# Editing a minibinder against FliS

The target is the flagellar secretion chaperone FliS from Clostridia.

Target sequence: MQNPYEKYRQQSVMTMTQGDMISLLYSELGDRLGKGLICLENKDYEGCNTAFKKAQEILTHLTATLDRKYEVADKLAALYDFFKYQIIQSNIRKEAGPVEEILPMIKELQEVFVQADKQVRIENSVG

Starting binder: MKLGEILEAFIAFLRAFAPYLSPRLRRLLRRMKRKIESGEIDPDEPVTDESLQRMMRLVRKDE

Modelled complex:
């Protein structure tokens, strides 16, 4: 039986190139949220707004990459919507809390893609 | 929105990639399930800043 990541790629829009794109998008998302939090701490509300708006765009793009015929895609889309809501709340209230709570969740999701991509690369280079 | 909806989505995603989860991620998945089963996390609790913060603290457990 093929590994779940490879089967997911074969049955969805997620190709090898798109897998690299997803990983890059997650990394950029984390960076933008981190910058927004620093801006909030320094009361740079313009910088925070710019960083958080970019993070929202990244989440919209991630949602657009999902193949909605798979049940897990619906769950992940809901999670991305929740993340966008938290970013908006953080920006409206000028409070770090909502974003600080989702950052660990985003890191865990990113870790899954990194581990899956690493395993596929190892298998391909041996084979 | 309820805490259970967030956790269910996260758990469903982790389970879809179960063979690739690091030991740390596997422990996270088990801890999420145990906290729900023990009642420490009430899946029907509404999401608020306080409930989400408490949930994340329980799930991430840093001793």
């Amino acid at each position: 039986m093929q590994n779940p990541y490879e089967k997911y790629r074969q049955q969805s829009v997620m190709t090898m190139t798109q897998g690299d794109m997803i990983s890059l998008l997650y990394s950029e998302l984390g960076d933008r949220l981190g910058k927004g939090l620093i801006c909030l701490e320094n009361k740079d509300y313009e910088g925070c707004n710019t960083a958080f708006k970019k993070a929202q765009e990244i989440l919209t793009h991630l949602t657009a990459t999902l193949d909605r015929k798979y049940e897990v895609a619906d769950k992940l889309a809901a999670l991305y919507d929740f993340f966008k809501y938290q970013i908006i709340q953080s920006n409206i209230r000028k409070e770090a809390g909502p974003v600080e709570e989702i950052l660990p969740m985003i890191k865990e999701l990113q870790e899954v893609f990194v581990q899956a991509d690493k395993q596929v690369r190892i298998e391909n280079s041996v084979g | 929105m309820k805490l259970g909806e967030i956790l269910e989505a996260f758990i469903a995603f982790l389970r879809a990639f179960a063979p690739y989860l690091s030991p740390r991620l596997r422990r996270l998945l088990r801890r999420m399930k145990r906290k729900i089963e023990s009642g420490e996390i009430d899946p029907d609790e509404p999401v608020t800043d306080e409930s989400l913060q408490r949930m994340m603290r329980l799930v991430r457990k840093d001793e």

All structures and binding outcomes here come from computational prediction, not from measurement.

## Design 1

The starting binder is the first incumbent, the design to beat. What does p.Phe17Arg do in its first helix?

Result: Predicted affinity is far lower. Phe17 rests against the target's Tyr5, Val112 and Ala116, whereas the arginine variant cannot be placed reliably. A charge probably suits this largely nonpolar patch poorly.

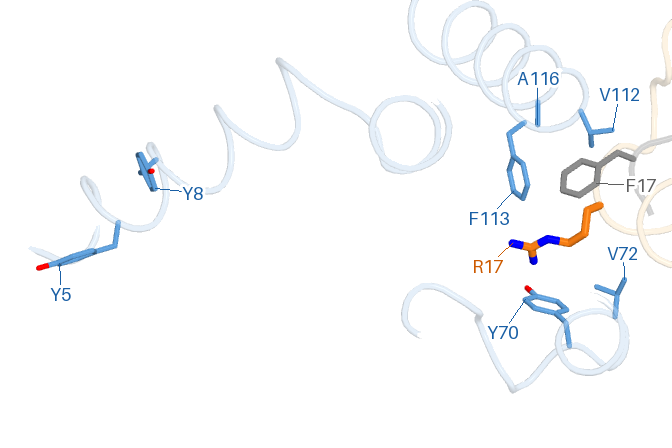
The p.Phe17Arg edit, with the old side chain gray, the new one orange, and target residues including Tyr5, Val112 and Ala116 blue. Here and below, any dashes link polar atoms that lie close in one sampled model; the text counts only contacts that most of the models share.

## Design 2

How does p.Tyr20Leu, further along helix 1, fare?

Result: It is predicted to impair binding. Tyr20 hydrogen-bonds to the target's Asn3 and touches Pro4, Tyr5, Ala116 and Gln119. With leucine the binding arrangement is uncertain, perhaps for want of the ring and its hydroxyl.

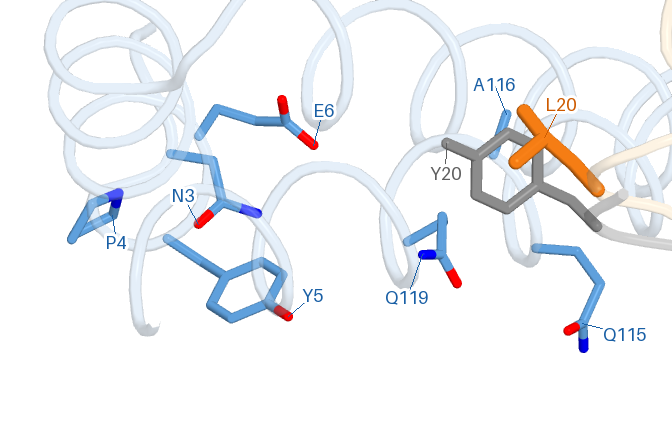
The p.Tyr20Leu edit beside target Asn3, Tyr5, Ala116 and Gln119.

## Design 3

What follows from p.Phe17Leu, which keeps this position hydrophobic?

Result: The modelled interaction gets much weaker, and no dependable complex emerges. Since both leucine and arginine lose, the target patch around Val112 seems to need phenylalanine's size or flat shape as well as its hydrophobicity.

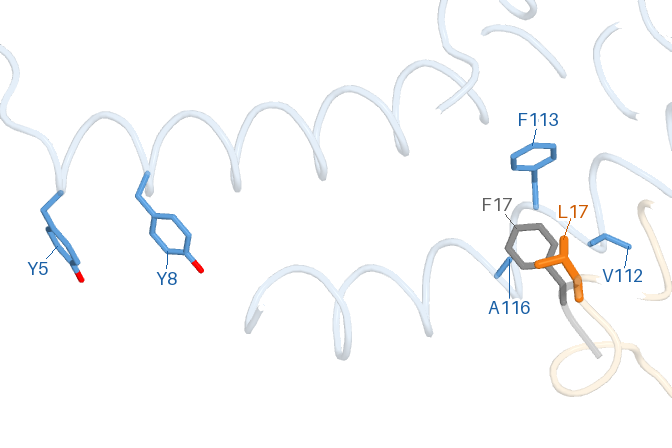
The p.Phe17Leu edit near target Tyr5, Val112 and Ala116.

## Design 4

What is the joint effect of p.Ala9Arg and p.Tyr20Ser in helix 1 and p.Leu28Ile in helix 2?

Result: The predicted effect is strongly negative. In the incumbent, Ala9 meets target Lys75 and Leu79, Tyr20 reaches target Asn3, and Leu28 touches target Glu108. The variant's placement is unclear. Arginine might crowd and repel Lys75, but no edit is isolated.

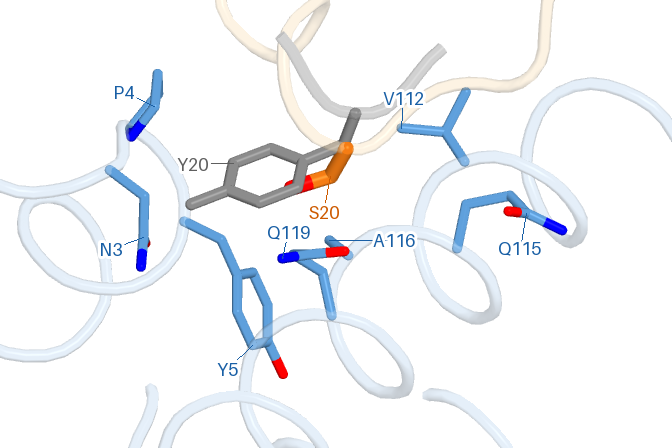
The p.Tyr20Ser edit, overlaid on the incumbent's pose, near target Asn3, Tyr5 and Gln119.

## Design 5

How do p.Pro19Leu and p.Tyr20Leu in helix 1 combine with p.Leu25Tyr in helix 2?

Result: By the model, this design is far less likely to bind. Pro19 lies against target Pro4, and Leu25 against target Glu108, Glu111 and Val112; their replacements have no trustworthy contacts. The Tyr20 edit already loses alone, and one or both of the others may deepen the loss.

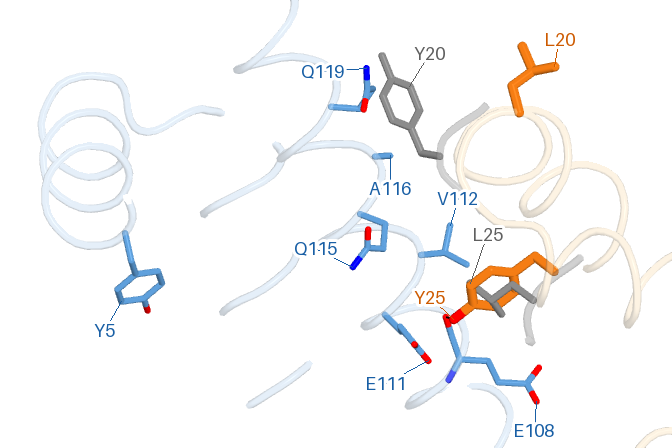
The p.Leu25Tyr and p.Tyr20Leu edits with target Glu108, Val112 and Gln119.

## Design 6

What happens when helix 1 takes p.Ile6Met, p.Phe13Trp and p.Ala16Arg?

Result: Predicted affinity is much lower, with no reliable docking. Phe13 nestles among the target's Val72, Leu76, Leu109, Val112 and Phe113. Ile6 meets target Phe82 and Met105, and Ala16 target Val72. Extra bulk or charge may disrupt this hydrophobic fit, though the edits cannot be separated.

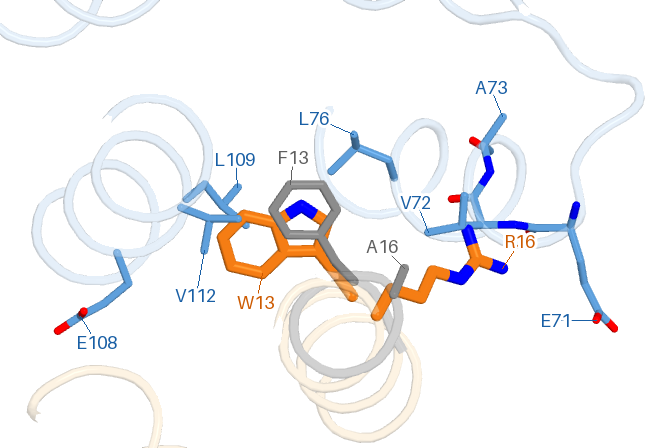
The p.Phe13Trp and p.Ala16Arg edits, overlaid on the incumbent's pose, near target Val72, Leu76 and Leu109.

## Design 7

What does p.Arg60Trp do in helix 3?

Result: The modelled interaction gets much stronger, and this design becomes the incumbent. Arginine touches only the target's Pro104, while tryptophan also reaches Met105 and Glu108. Its broad ring probably covers the proline and methionine surface better. Elsewhere, Phe10 gains target Leu79 and Met56 gains target Glu101 and Pro104, while Leu25 loses target Val112.

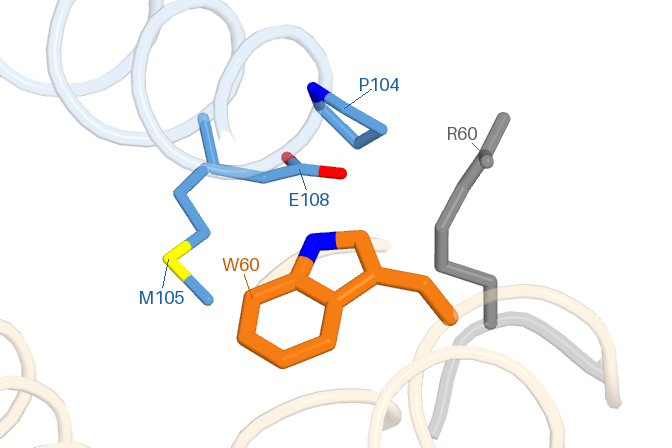
The p.Arg60Trp edit beside target Pro104, Met105 and Glu108.

## Design 8

With Trp60 carried forward, how do p.Glu8Ala, p.Leu28Trp and p.Met56Asn, one in each helix, fare?

Result: They are predicted to impair binding severely. In the incumbent, Glu8 forms a salt bridge with target Lys75, Leu28 touches target Glu108, and Met56 covers target Glu101, Pro104 and Met105. The variant has no convincing orientation; lost charge, added bulk or lost hydrophobic packing could each contribute.

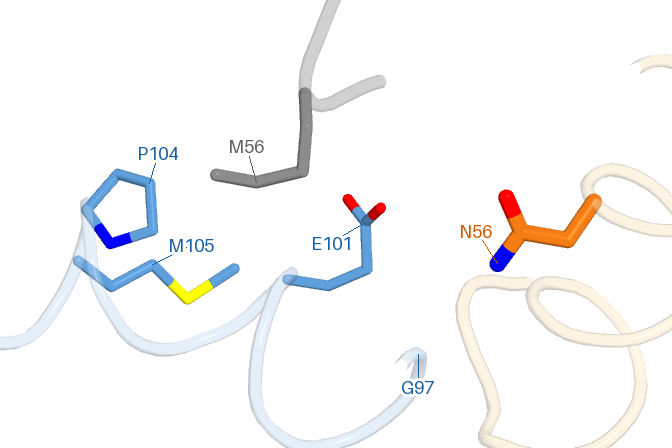
The p.Met56Asn edit, overlaid on the incumbent's pose, near target Glu101, Pro104 and Met105.

## Design 9

What comes of p.Glu8Ala and p.Phe10Trp in helix 1 with p.Met55Arg in helix 3?

Result: The model finds binding far less likely and leaves the geometry unresolved. Alanine cannot keep Glu8's salt bridge, and tryptophan may overfill Phe10's site among target Leu79, Met105, Glu108 and Leu109. Met55 only grazes target Met105, but its edit could matter too.

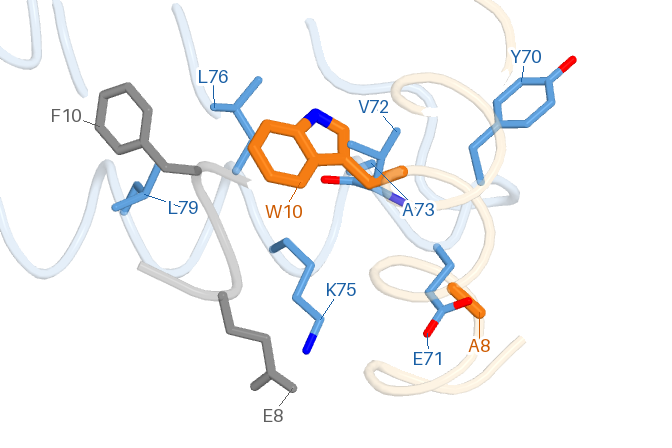
The p.Phe10Trp and p.Glu8Ala edits, overlaid on the incumbent's pose, near target Lys75, Leu76 and Leu79.

## Design 10

How does p.Met56Trp in helix 3 compare with the incumbent?

Result: Predicted affinity is lower. Methionine spans the target's Glu101, Pro104 and Met105, but tryptophan keeps only Pro104. New hydrogen bonds, from Gln53 to target Glu101 and from Trp60 to target Glu108, apparently do not compensate. A flexible chain may fit here better than a rigid ring.

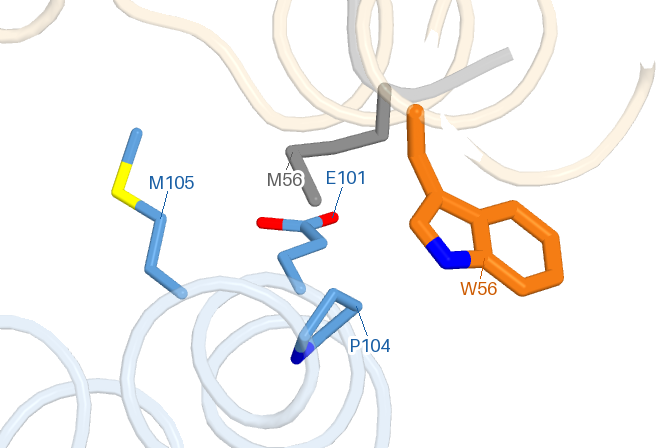
The p.Met56Trp edit beside target Glu101, Pro104 and Met105.

## Design 11

What does a small amide do in helix 1, through p.Tyr20Asn?

Result: The predicted effect is negative. Tyr20 now leans on target Ala116 and Gln119, whereas asparagine just brushes target Gln115 and Gln119, probably because it is too short. Phe10 also loses target Leu79.

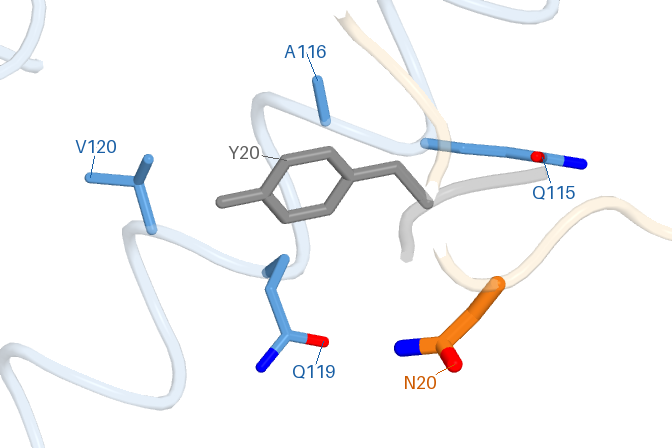
The p.Tyr20Asn edit near target Gln115, Ala116 and Gln119.

## Design 12

What happens when p.Ala12Gly removes a methyl group from helix 1?

Result: Predicted affinity is about the same, and the incumbent stays. Alanine skims the target's Val72 and Lys75, and glycine skims Lys75, so there seems little packing to lose. Phe17 picks up target Val72.

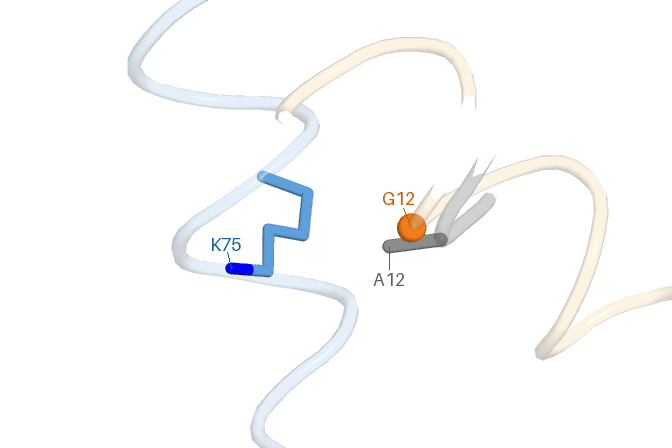
The p.Ala12Gly edit beside target Lys75.

## Design 13

How does helix 3 respond to p.Trp60Asp?

Result: The modelled interaction gets far weaker, with no credible bound position. The ring covering target Pro104, Met105 and Glu108 gives way to a short acid, which probably covers little and may repel Glu108.

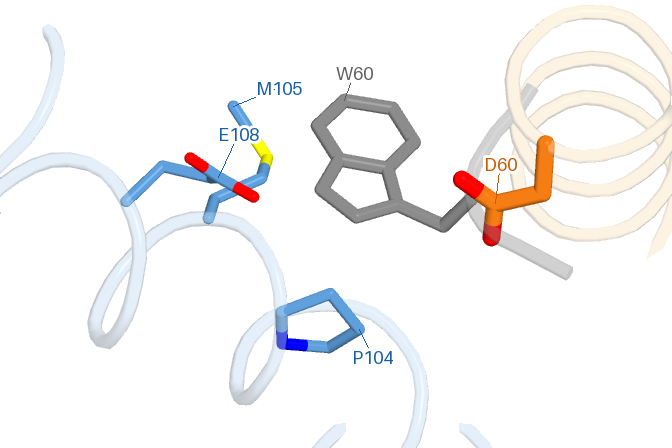
The p.Trp60Asp edit near target Pro104, Met105 and Glu108.

## Design 14

What does p.Gln53Arg, also in helix 3, change?

Result: The predicted effect is roughly neutral, so the edit is not kept. Both side chains lie against target Glu101, and arginine forms no salt bridge despite its complementary charge.

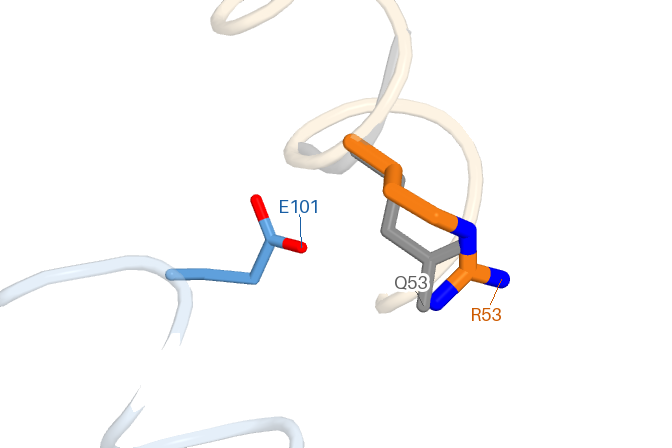
The p.Gln53Arg edit beside target Glu101.

## Design 15

What is the effect of p.Arg24Thr in helix 2?

Result: This design is much less likely to bind, by the model. Arg24 forms salt bridges with the target's Glu108 and Glu111, while threonine makes no lasting contact. Although Leu25 regains target Val112, the acidic patch appears to need a long, positive partner.

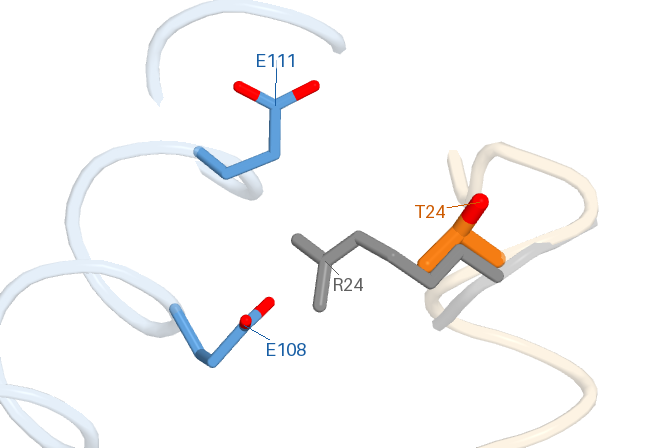
The p.Arg24Thr edit with target Glu108 and Glu111.

## Design 16

How does p.Phe10Val fare in helix 1?

Result: It is predicted to impair binding greatly, and the complex becomes uncertain. Valine probably cannot fill the ring's space between target Leu79, Met105, Glu108 and Leu109, and its branching near the backbone suits helices less well.

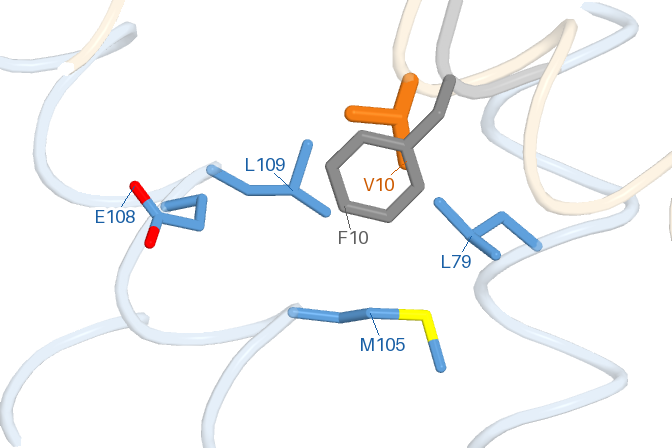
The p.Phe10Val edit among target Leu79, Met105 and Leu109.

## Design 17

What do p.Phe10Met, p.Ala12Ser and p.Leu28Ala do across helices 1 and 2?

Result: Predicted affinity is far lower, and the new contacts cannot be read reliably. The edits remove Phe10's ring and shorten Leu28, which touches target Glu108. Position 12 tolerates glycine, so the other edits are likelier causes, though neither is tested alone.

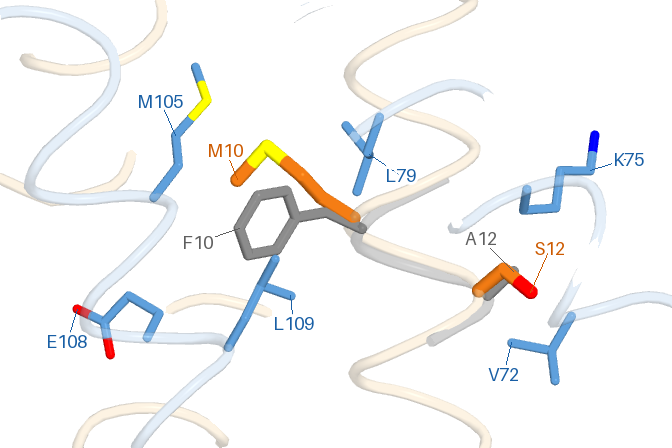
The p.Phe10Met and p.Ala12Ser edits, overlaid on the incumbent's pose, near target Lys75, Leu79 and Met105.

## Design 18

What follows from p.Leu14Phe in helix 1 with p.Leu25Gln and p.Ile36Leu in helix 2?

Result: The predicted effect is strongly positive, and all three edits enter the new incumbent. Phe14 presses on target Val112, which leucine hardly reaches. Gln25 keeps Leu25's contact with target Glu111 and hydrogen-bonds to target Glu108, including its backbone; an amide plausibly suits this acidic edge. Neither residue at position 36 steadily touches the target.

Elsewhere, Val47 gains target Phe82, while Phe10, Phe17 and Met56 lose target Glu108, Ala116 and Glu101, respectively. No single edit can take the credit.

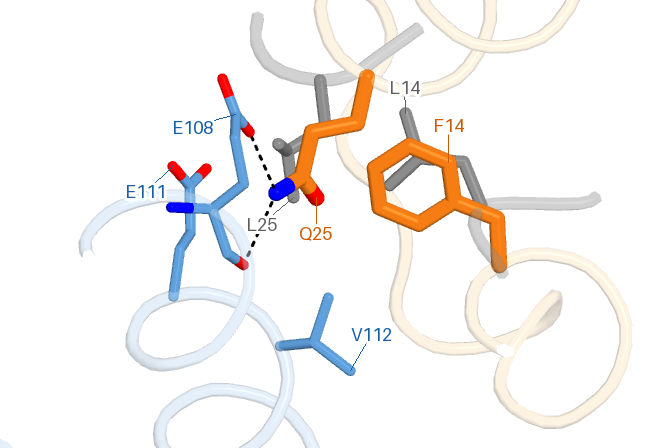
The p.Leu25Gln and p.Leu14Phe edits with target Glu108, Glu111 and Val112.

## Design 19

On this incumbent, what does p.Tyr20Lys do in helix 1?

Result: The modelled interaction gets weaker. Tyrosine lies across the target's Gln115, Ala116 and Gln119, but lysine only grazes the glutamines, suggesting that length cannot replace the ring. Gln25 also trades its hydrogen bonding with target Glu108 for target Gln115, while Phe10 and Phe14 gain contact with that glutamate.

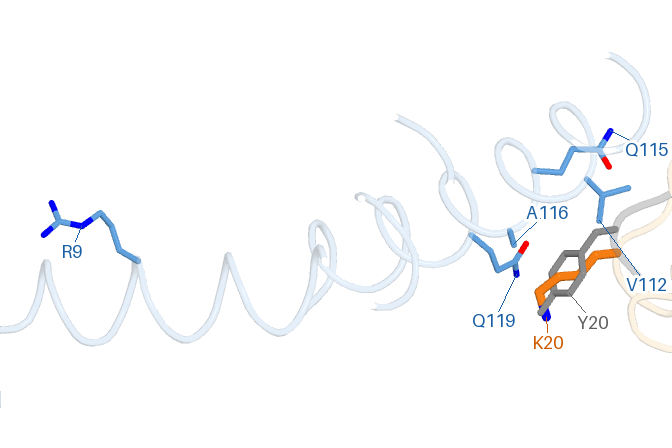
The p.Tyr20Lys edit near target Gln115, Ala116 and Gln119.

## What FliS wants from a binder

Design 18 is the best overall, with far higher predicted affinity than the start and a confidently modelled interface. It carries p.Leu14Phe, p.Leu25Gln, p.Ile36Leu and p.Arg60Trp.

Final binder: MKLGEILEAFIAFFRAFAPYLSPRQRRLLRRMKRKLESGEIDPDEPVTDESLQRMMRLVWKDE

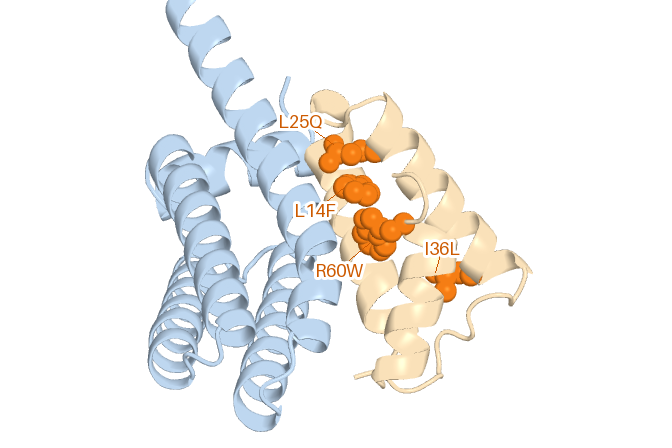
The final complex, with the target pale blue, the binder pale orange and side chains that differ from the start as orange spheres.

The predictions favor an aromatic face on binder helix 1 against the target's hydrophobic surface around Leu79, Met105, Leu109, Val112 and Phe113. The binder's Phe10, Phe17 and Tyr20 beat every replacement tried. Phe13 and Phe14 join this face, though they are edited only in combinations.

On helix 2, the predictions favor a long, positive Arg24 opposite target Glu108 and Glu111, with Gln25 as a plausible hydrogen-bonding partner. On helix 3, they favor flexible, hydrophobic Met56 and broad Trp60 over target Pro104 and Met105. Binder positions 12 and 53 each tolerate the edit tried there alone.

By these predictions, the things to avoid in the binder are exchanging the rings at 10, 17 or 20 for smaller or charged side chains, putting a short neutral residue at 24, enlarging Met56 to tryptophan, and placing an acid at 60 beside the target's Glu108.